The target is a lipoyl-binding domain-containing protein from Phytoplasma, and the sequence used here may be just one domain of it.

Target sequence: MRKIKKEVGLIVMKHKEKYEFKFYDLGEGLHEGTITKCLCKVGDKVKEGQGLFEIENDKLSDTLLSPVNGVILEIKCSPSDQVESDQVLAVIEIDNE

The site stretched from a helix near the target's N-terminus across several strands and loops, mixing hydrophobic patches with acidic side chains. Facing it was an 81-residue minibinder that made its contacts through two helices.

Starting design: SQEEKEKLVLELVTILNEIYHKIAKEIRKFFDRKVKEVYKKHPKQRKKLTKILYREMNESVKGLKKIRLRLVEMIMERILN

A model of the two together, with the target as the first chain:
Amino acid sequence: MRKIKKEVGLIVMKHKEKYEFKFYDLGEGLHEGTITKCLCKVGDKVKEGQGLFEIENDKLSDTLLSPVNGVILEIKCSPSDQVESDQVLAVIEIDNE
Amino acid sequence: SQEEKEKLVLELVTILNEIYHKIAKEIRKFFDRKVKEVYKKHPKQRKKLTKILYREMNESVKGLKKIRLRLVEMIMERILN
Repeated sequence: MRKIKKEVGLIVMKHKEKYEFKFYDLGEGLHEGTITKCLCKVGDKVKEGQGLFEIENDKLSDTLLSPVNGVILEIKCSPSDQVESDQVLAVIEIDNE
Repeated sequence: SQEEKEKLVLELVTILNEIYHKIAKEIRKFFDRKVKEVYKKHPKQRKKLTKILYREMNESVKGLKKIRLRLVEMIMERILN
């Protein structure tokens, strides 16, 4: 009984979801933005609402927030990069707790 | 046998967990579409609406996690007892 409970727990905890964090346009019909700062690095633990990138276009600037608690697995952009709508900027391993 | 029952439990929990992850992924896709709509249709309120949507998304997945736990417990109780 005790051994089977551990095996069940391992099954549930072993599978990790990945979230593709995407840029969406900043409005006003502009589909592009420029990354001005990267606020995270691979291996960082992040929380929902934590800033991940600073971005700007001709009209405004914004801080793009993590939608989930998790760990940064990949960063797919750098400061000064121009990025387009629907472009993946980071991959986050979702915290299953 | 008890060993056969335990193997069945592990198989069922594996299937349940796969179903959980598929449902959680669809929930996240739904909210991703809503955030995209907010940026396009409501850009002046995008920060506020995005925060609400992310919170609702995460609460929905949290509820699904609780259901998974209850179902795992039921599987173990019904098969091993």

Every structure described here, and every gain, loss or tie in affinity, was computed rather than measured. Each mutant was built from the best design so far, the current lead, and compared with it.

The first mutant changed binder Val13 to Ala and Ala24 to Pro. Val13 had rested against target Val8 and Ile11, while Ala24 only grazed target Glu17. Predicted affinity decreased, and the starting design stayed in the lead. Ala13 kept the same partners with less hydrophobic surface, and Pro24 made only glancing contacts. Either could have been responsible, since proline lacks the backbone NH that helps hold a helix together.

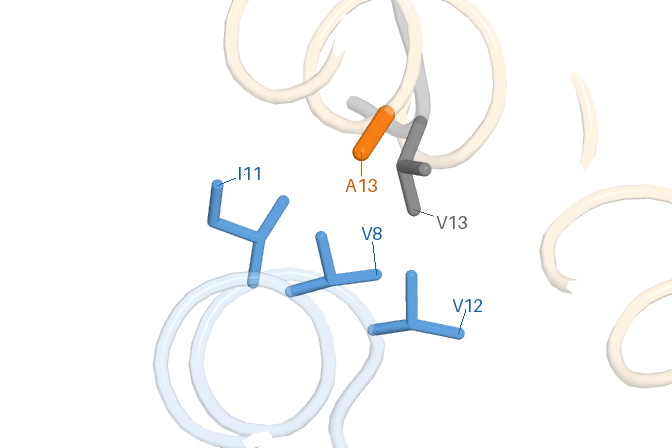
Val13 to Ala beside target Val8, Ile11 and Val12, with the old side chain gray, the new one orange and target residues blue, as in all close-ups. The close-ups each come from a single predicted structure, whose polar contacts are dashed; the text goes by what most predictions agree on, which may be fewer bonds.

Next came Lys25 to Arg and Arg55 to Ser, at binder positions that brushed target Glu17 and Glu48, respectively. Predicted affinity was essentially unchanged. Both replacements remained on the fringe, suggesting that neither original charge had contributed much.

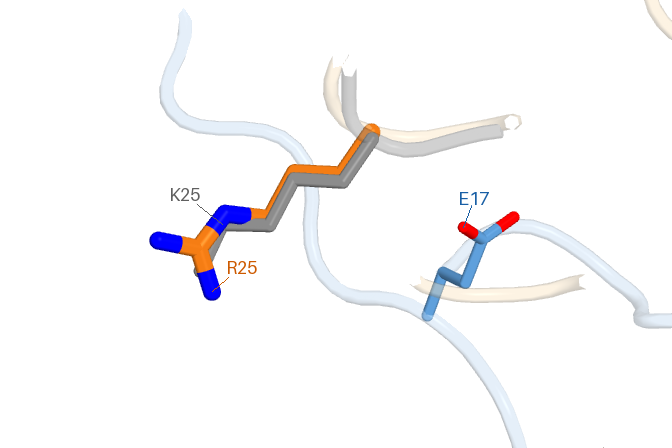
Lys25 to Arg near target Glu17.

In the binder's second helix, Arg68 to Lys was paired with Met76 to Gln. The arginine had skimmed target Val12, and the methionine lay against target Lys5 and Val8. This mutant was expected to bind about as well as the lead. Lys68 stayed peripheral and Gln76 kept only the Val8 contact, so methionine appeared dispensable here.

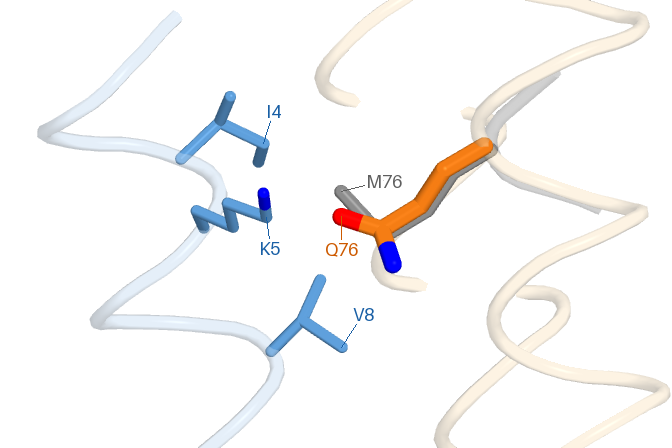
Met76 to Gln with target Ile4, Lys5 and Val8.

Glu6 to Asn and Lys51 to Ala shortened binder side chains that touched target Ile4 and Leu65, respectively. Predicted affinity held steady. Asn6 still reached Ile4, whereas Ala51 left Leu65 and merely grazed target Glu48, apparently at little cost.

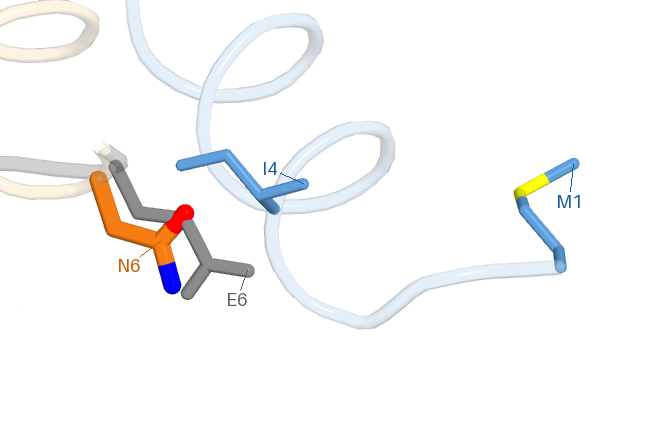
Glu6 to Asn near target Met1 and Ile4.

Another mutant combined Tyr20 to Ile, Lys25 to Arg and Arg55 to His. All had been marginal contacts: Tyr20 with target Glu17 and Asn96, Lys25 with Glu17, and Arg55 with Glu48. Predicted affinity increased, and this became the current lead. Ile20 and Arg25 had no lasting contact, but the backbone of His55 hydrogen-bonded to target Glu48. Target Glu17 also gained a hydrogen bond from binder His21 and a salt bridge from binder Lys65. Better pairing of these acidic groups may have helped, though no single substitution could be credited.

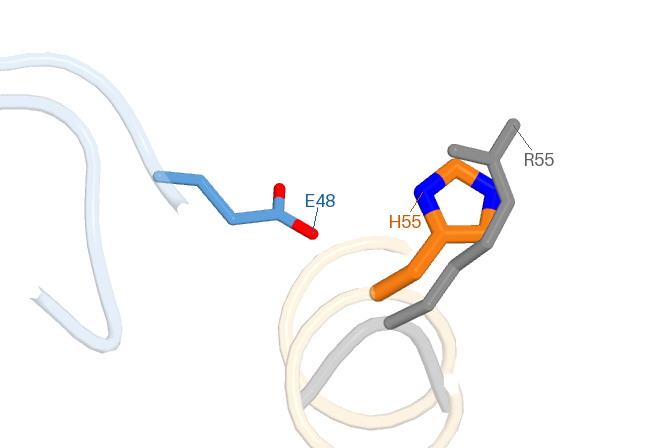
Arg55 to His beside target Glu48.

Phe31 to Tyr and Asp32 to Pro followed. Binder Phe31 had no regular partner, while Asp32 hydrogen-bonded to target Tyr19. The result was expected to be a stronger binder and took over as lead. Tyr31 stayed clear of the target, and Pro32 settled against target Tyr24. Binder His55 now bonded to target Glu48 through its side chain. Proline's ring suits an aromatic face, which may have offset its usual cost in a helix, although Tyr31 could also have mattered.

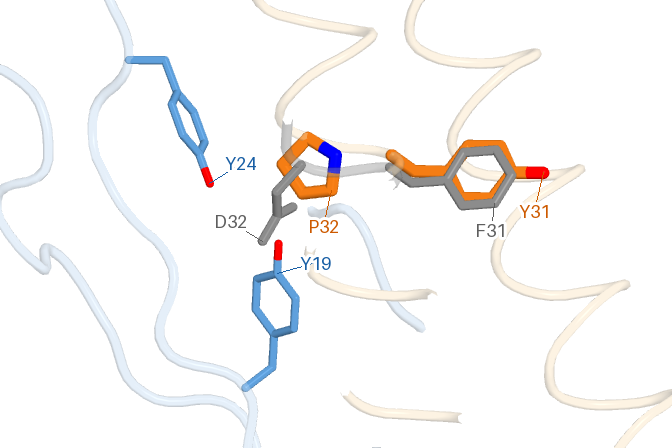
Asp32 to Pro and Phe31 to Tyr, with target Tyr19 and Tyr24.

Glu6 to Asn then returned alongside Leu10 to Phe and Asn58 to Met. Binder Glu6 touched target Ile4, and Leu10 nestled among target Ile4, Glu7, Val8 and Ile11. Asn58 hydrogen-bonded to target Glu48 and the backbone of Pro67. Predicted affinity decreased sharply, and the complex could not be modelled reliably enough to assign contacts. Asn6 had been tolerated earlier, leaving the bulkier Phe10 and the loss of Asn58's polar amide as likelier causes.

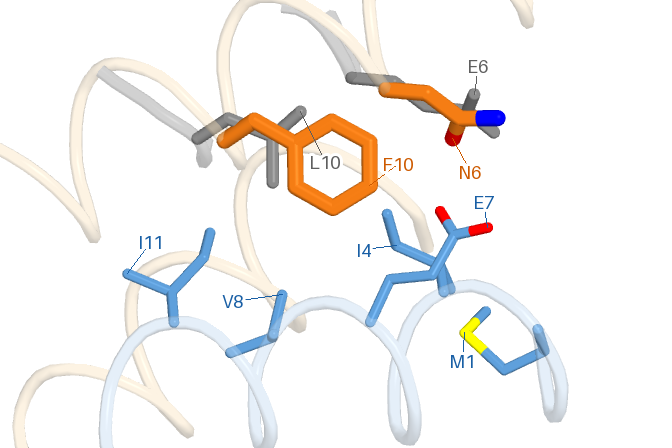
Leu10 to Phe and Glu6 to Asn, with target Met1, Ile4, Glu7, Val8 and Ile11.

The next set was Glu6 to Asp, His21 to Tyr and Arg33 to Lys. Besides the contact of Glu6 with target Ile4, this involved His21, which lay against target His15 and hydrogen-bonded to Glu17; Arg33 had no partner. There was no appreciable change in predicted affinity. Asp6 kept its contact, and Tyr21 met both target residues without the hydrogen bond, hinting that a ring was enough.

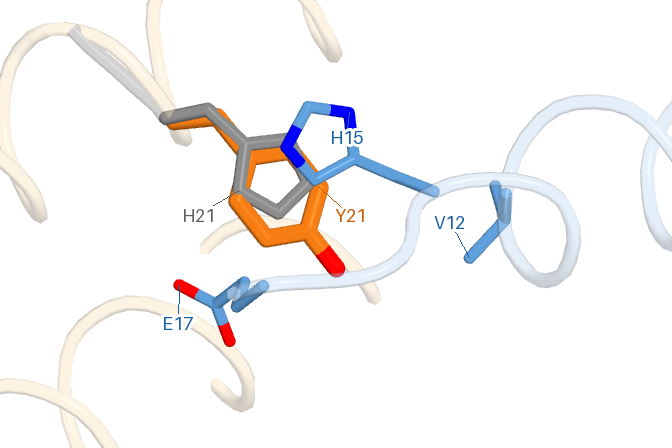
His21 to Tyr with target Val12, His15 and Glu17.

Leu10 to Glu altered the binder's contact with the target helix, while Lys47 to Ile replaced a residue that salt-bridged to target Asp62 and touched Thr63. Predicted affinity stayed level. Glu10 still reached target Ile4 and Ile11, despite sitting near the like-charged Glu7. Ile47 found target Leu65, a hydrophobic contact that perhaps made up for the salt bridge.

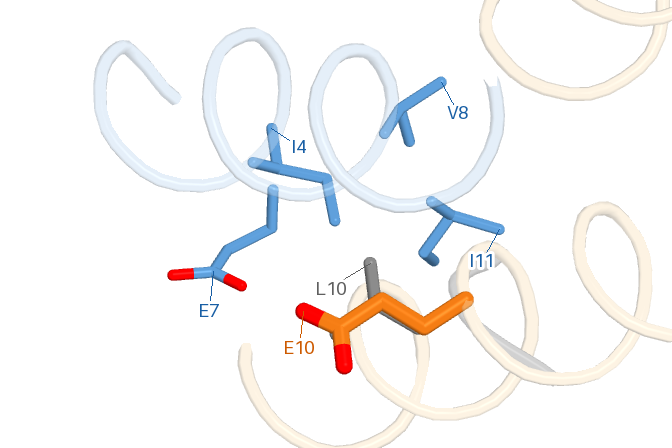
Leu10 to Glu among target Ile4, Glu7, Val8 and Ile11.

Leu10 to Ala and Asn58 to Arg revisited the leucine on the target helix and the asparagine bonded to target Glu48 and Pro67. This was expected to be a weaker binder. Ala10 scarcely reached the helix. Arg58 formed salt bridges with target Glu48 and Glu97 but lost the bond to Pro67's backbone. The new charge pairs apparently did not make up for the smaller side chain, the missing backbone bond, or both.

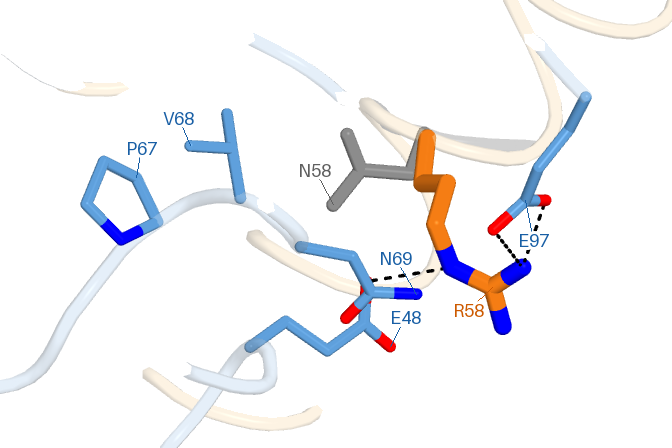
Asn58 to Arg with target Glu48, Pro67, Val68, Asn69 and Glu97.

His21 to Phe was tried with Met76 to Glu. The histidine had engaged target His15 and Glu17, and the methionine target Lys5 and Val8. Predicted affinity was little affected. Phe21 kept both neighbors without hydrogen bonding, much as tyrosine had, while Glu76 made only faint contact. Again, a ring seemed sufficient at 21 and methionine optional at 76.

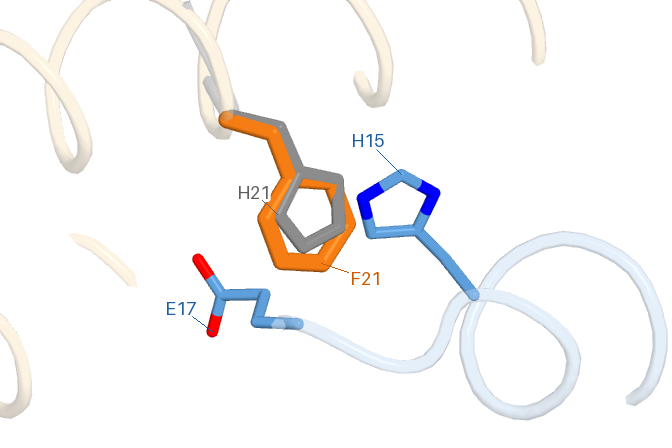
His21 to Phe beside target His15 and Glu17.

Asn17 to Ser, Ala24 to Ile and Pro32 to Gly all fell in the first helix. Binder Asn17 had hydrogen-bonded to the backbone of target Ile11, Ala24 grazed target Glu17, and Pro32 leaned on target Tyr24. Predicted affinity decreased. All the replacements made only light contact, and binder His21 lost its hold on target Glu17. These losses, perhaps compounded by glycine's flexibility, could explain the decline.

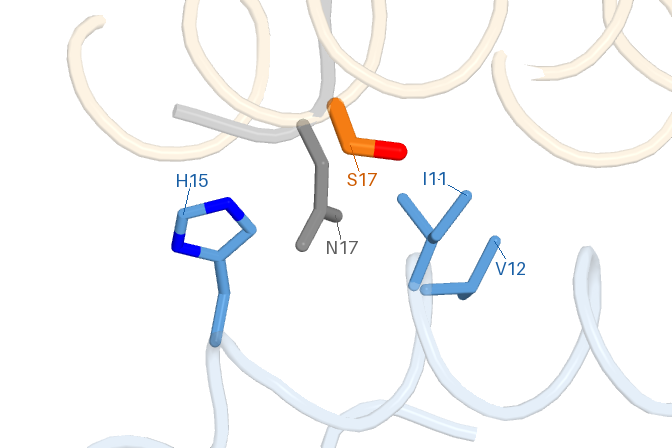
Asn17 to Ser near target Ile11, Val12 and His15.

A further mutant carried His21 to Pro, Pro32 to Asp and Lys47 to Arg. The old residues had contacted target His15 and Glu17, Tyr24, and Asp62 and Thr63, respectively. It was expected to be a much weaker binder. Arg47 preserved the salt bridge and Asp32 recovered its bond to target Tyr19, but Pro21 touched only His15. Proline may have distorted the helix there, and reversing part of an earlier gain at 32 may have added to the damage.

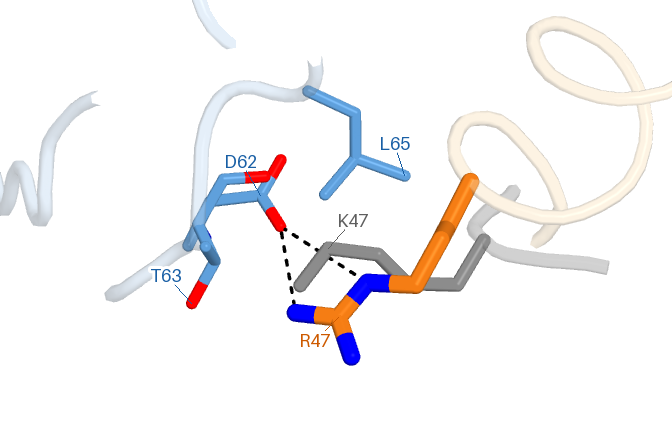
Lys47 to Arg with target Asp62, Thr63 and Leu65.

Leu10 to Lys was then coupled with Arg33 to Gly. The leucine still sat among target Ile4, Glu7, Val8 and Ile11, and the arginine had no steady partner. Predicted affinity increased, making this the current lead. Lys10 retained Ile4 and Ile11 and added a salt bridge to Glu7. Lysine's hydrocarbon stem and charged tip plausibly suited this mixed surface, although Gly33, which stayed off the target, might have acted indirectly. The gain came despite lost hydrogen bonds from binder Asn17 to target Ile11 and from binder His21 to target Glu17.

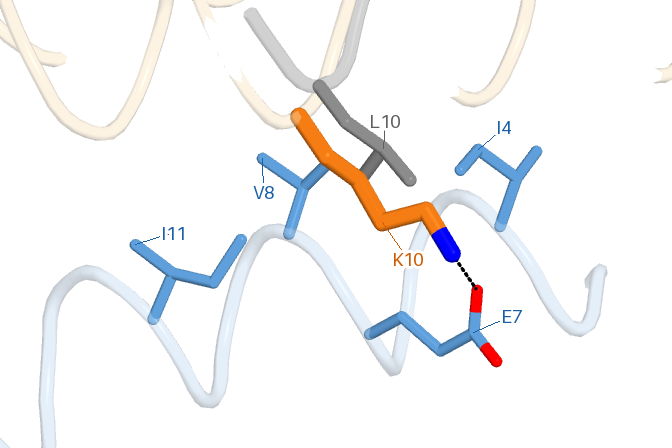
Leu10 to Lys among target Ile4, Glu7, Val8 and Ile11.

Val35 to Lys, Tyr39 to Leu and Tyr54 to Phe came next. Binder Val35 touched target Tyr24, Tyr39 lay against target Leu26 and hydrogen-bonded to Asp62, and Tyr54 covered target Leu65, Ser66 and Pro67. A large decrease in predicted affinity followed. Lys35 and Phe54 kept the old partners, but Leu39 lost steady contact altogether. That made the loss of Tyr39 the leading suspect, though it was not tested alone.

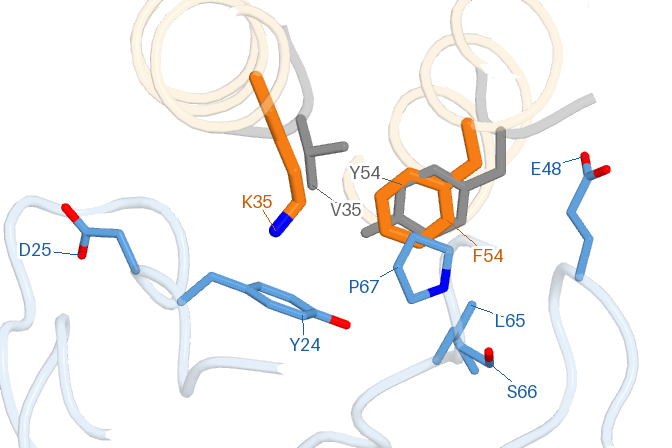
Tyr54 to Phe and Val35 to Lys, with target Tyr24, Asp25, Glu48, Leu65, Ser66 and Pro67.

Lys36 to Asn and Lys47 to Asn replaced one binder lysine touching target Tyr24 and Asp25 and another salt-bridged to target Asp62. Predicted affinity decreased steeply. Both asparagines fell short of firm contact, and binder Tyr39 lost its hydrogen bond to Asp62. Isoleucine had been tolerated at 47, so the problem was probably a broader loosening of this region than the loss of one salt bridge.

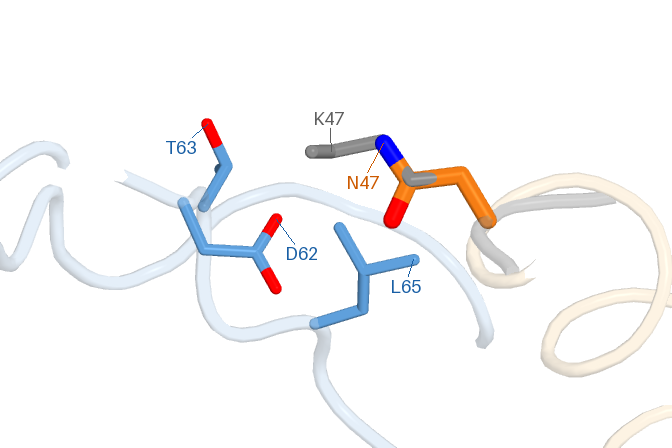
Lys47 to Asn with target Asp62, Thr63 and Leu65.

Lys10 to Tyr was combined with Lys51 to Arg. Binder Lys10 had engaged target Ile4, Glu7 and Ile11, and Lys51 touched target Gly49 and Leu65. The mutant was predicted to be on a par with the lead. Tyr10 kept only Ile11, while Arg51 added a hydrogen bond to the backbone of Gly49 and binder Arg46 gained one to the backbone of target Ser61. Gains and losses may have cancelled.

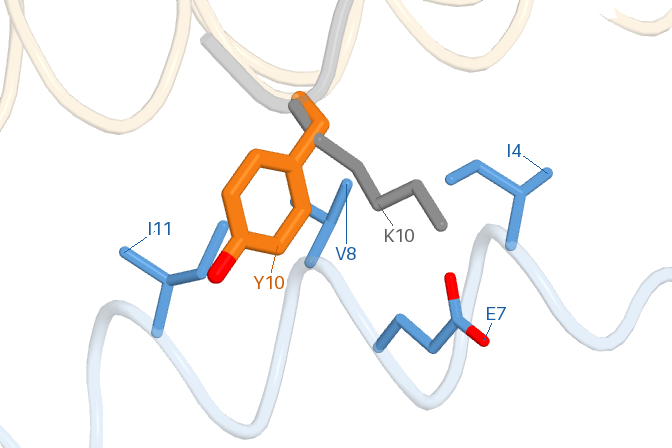
Lys10 to Tyr with target Ile4, Glu7, Val8 and Ile11.

Glu6 to Ile and Lys36 to Ala replaced binder residues touching target Ile4 and target Tyr24 and Asp25, respectively. Predicted affinity was about the same. Ile6 stayed on Ile4, Ala36 met target Leu26, and binder Tyr39 picked up target Leu30. Lysine thus seemed replaceable at 36 when neighboring contacts held.

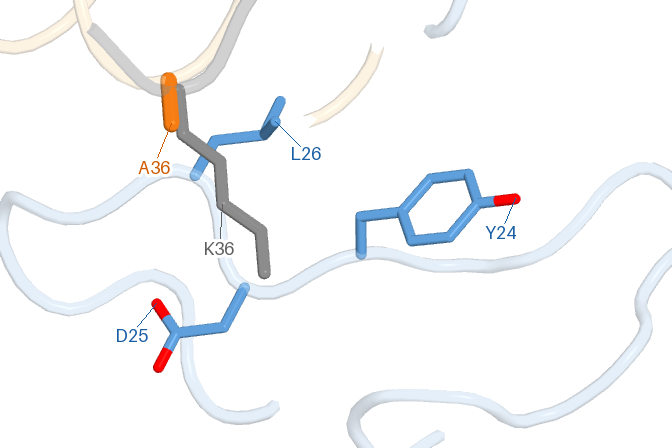
Lys36 to Ala with target Tyr24, Asp25 and Leu26.

The best design overall was therefore the lead established by Leu10 to Lys and Arg33 to Gly, which also carried Tyr20 to Ile, Lys25 to Arg, Phe31 to Tyr, Asp32 to Pro and Arg55 to His. It was expected to be a far stronger binder than the starting design, and its interface was modelled with confidence.

Final design: SQEEKEKLVKELVTILNEIIHKIAREIRKFYPGKVKEVYKKHPKQRKKLTKILYHEMNESVKGLKKIRLRLVEMIMERILN

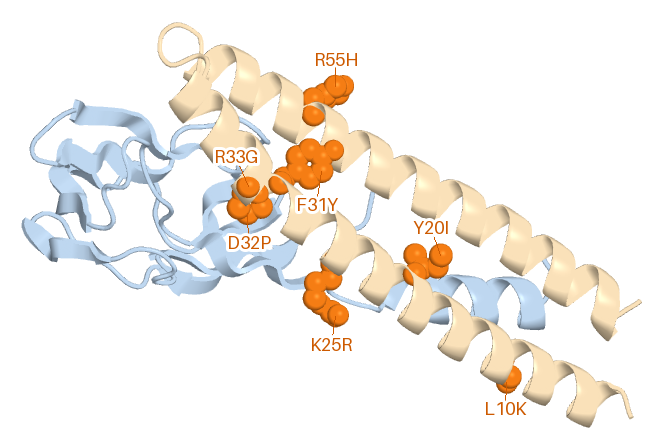
The whole final complex, with the target pale blue, the binder pale orange and side chains that differ from the start as orange spheres.

For this target, the predictions favored a binder that covered hydrophobic patches while pairing with the acids beside them. Against the target helix, that meant a side chain longer than alanine at binder position 10, with lysine reaching Ile4, Ile11 and Glu7 in the best design. Position 21 accepted histidine, tyrosine or phenylalanine against target His15 and Glu17. Tyr39 appeared worth keeping for target Leu26 and Asp62, as did Asn58 for target Glu48 and the backbone of Pro67, with His55 also bonding to Glu48. Binder Tyr54 covered target Leu65 to Pro67, while binder Arg28 and Lys65 paired with target Glu17 and binder Arg46 with target Asp62, although those basic residues were never varied. Positions 6, 51 and 76 were forgiving.

The predictions disfavored mutants that replaced Tyr39 or Asn58, put asparagine at both 36 and 47, or introduced proline at 21 or 24, even though proline at 32 was part of a gain. Because substitutions always came in groups, these remain inferences about which residues mattered.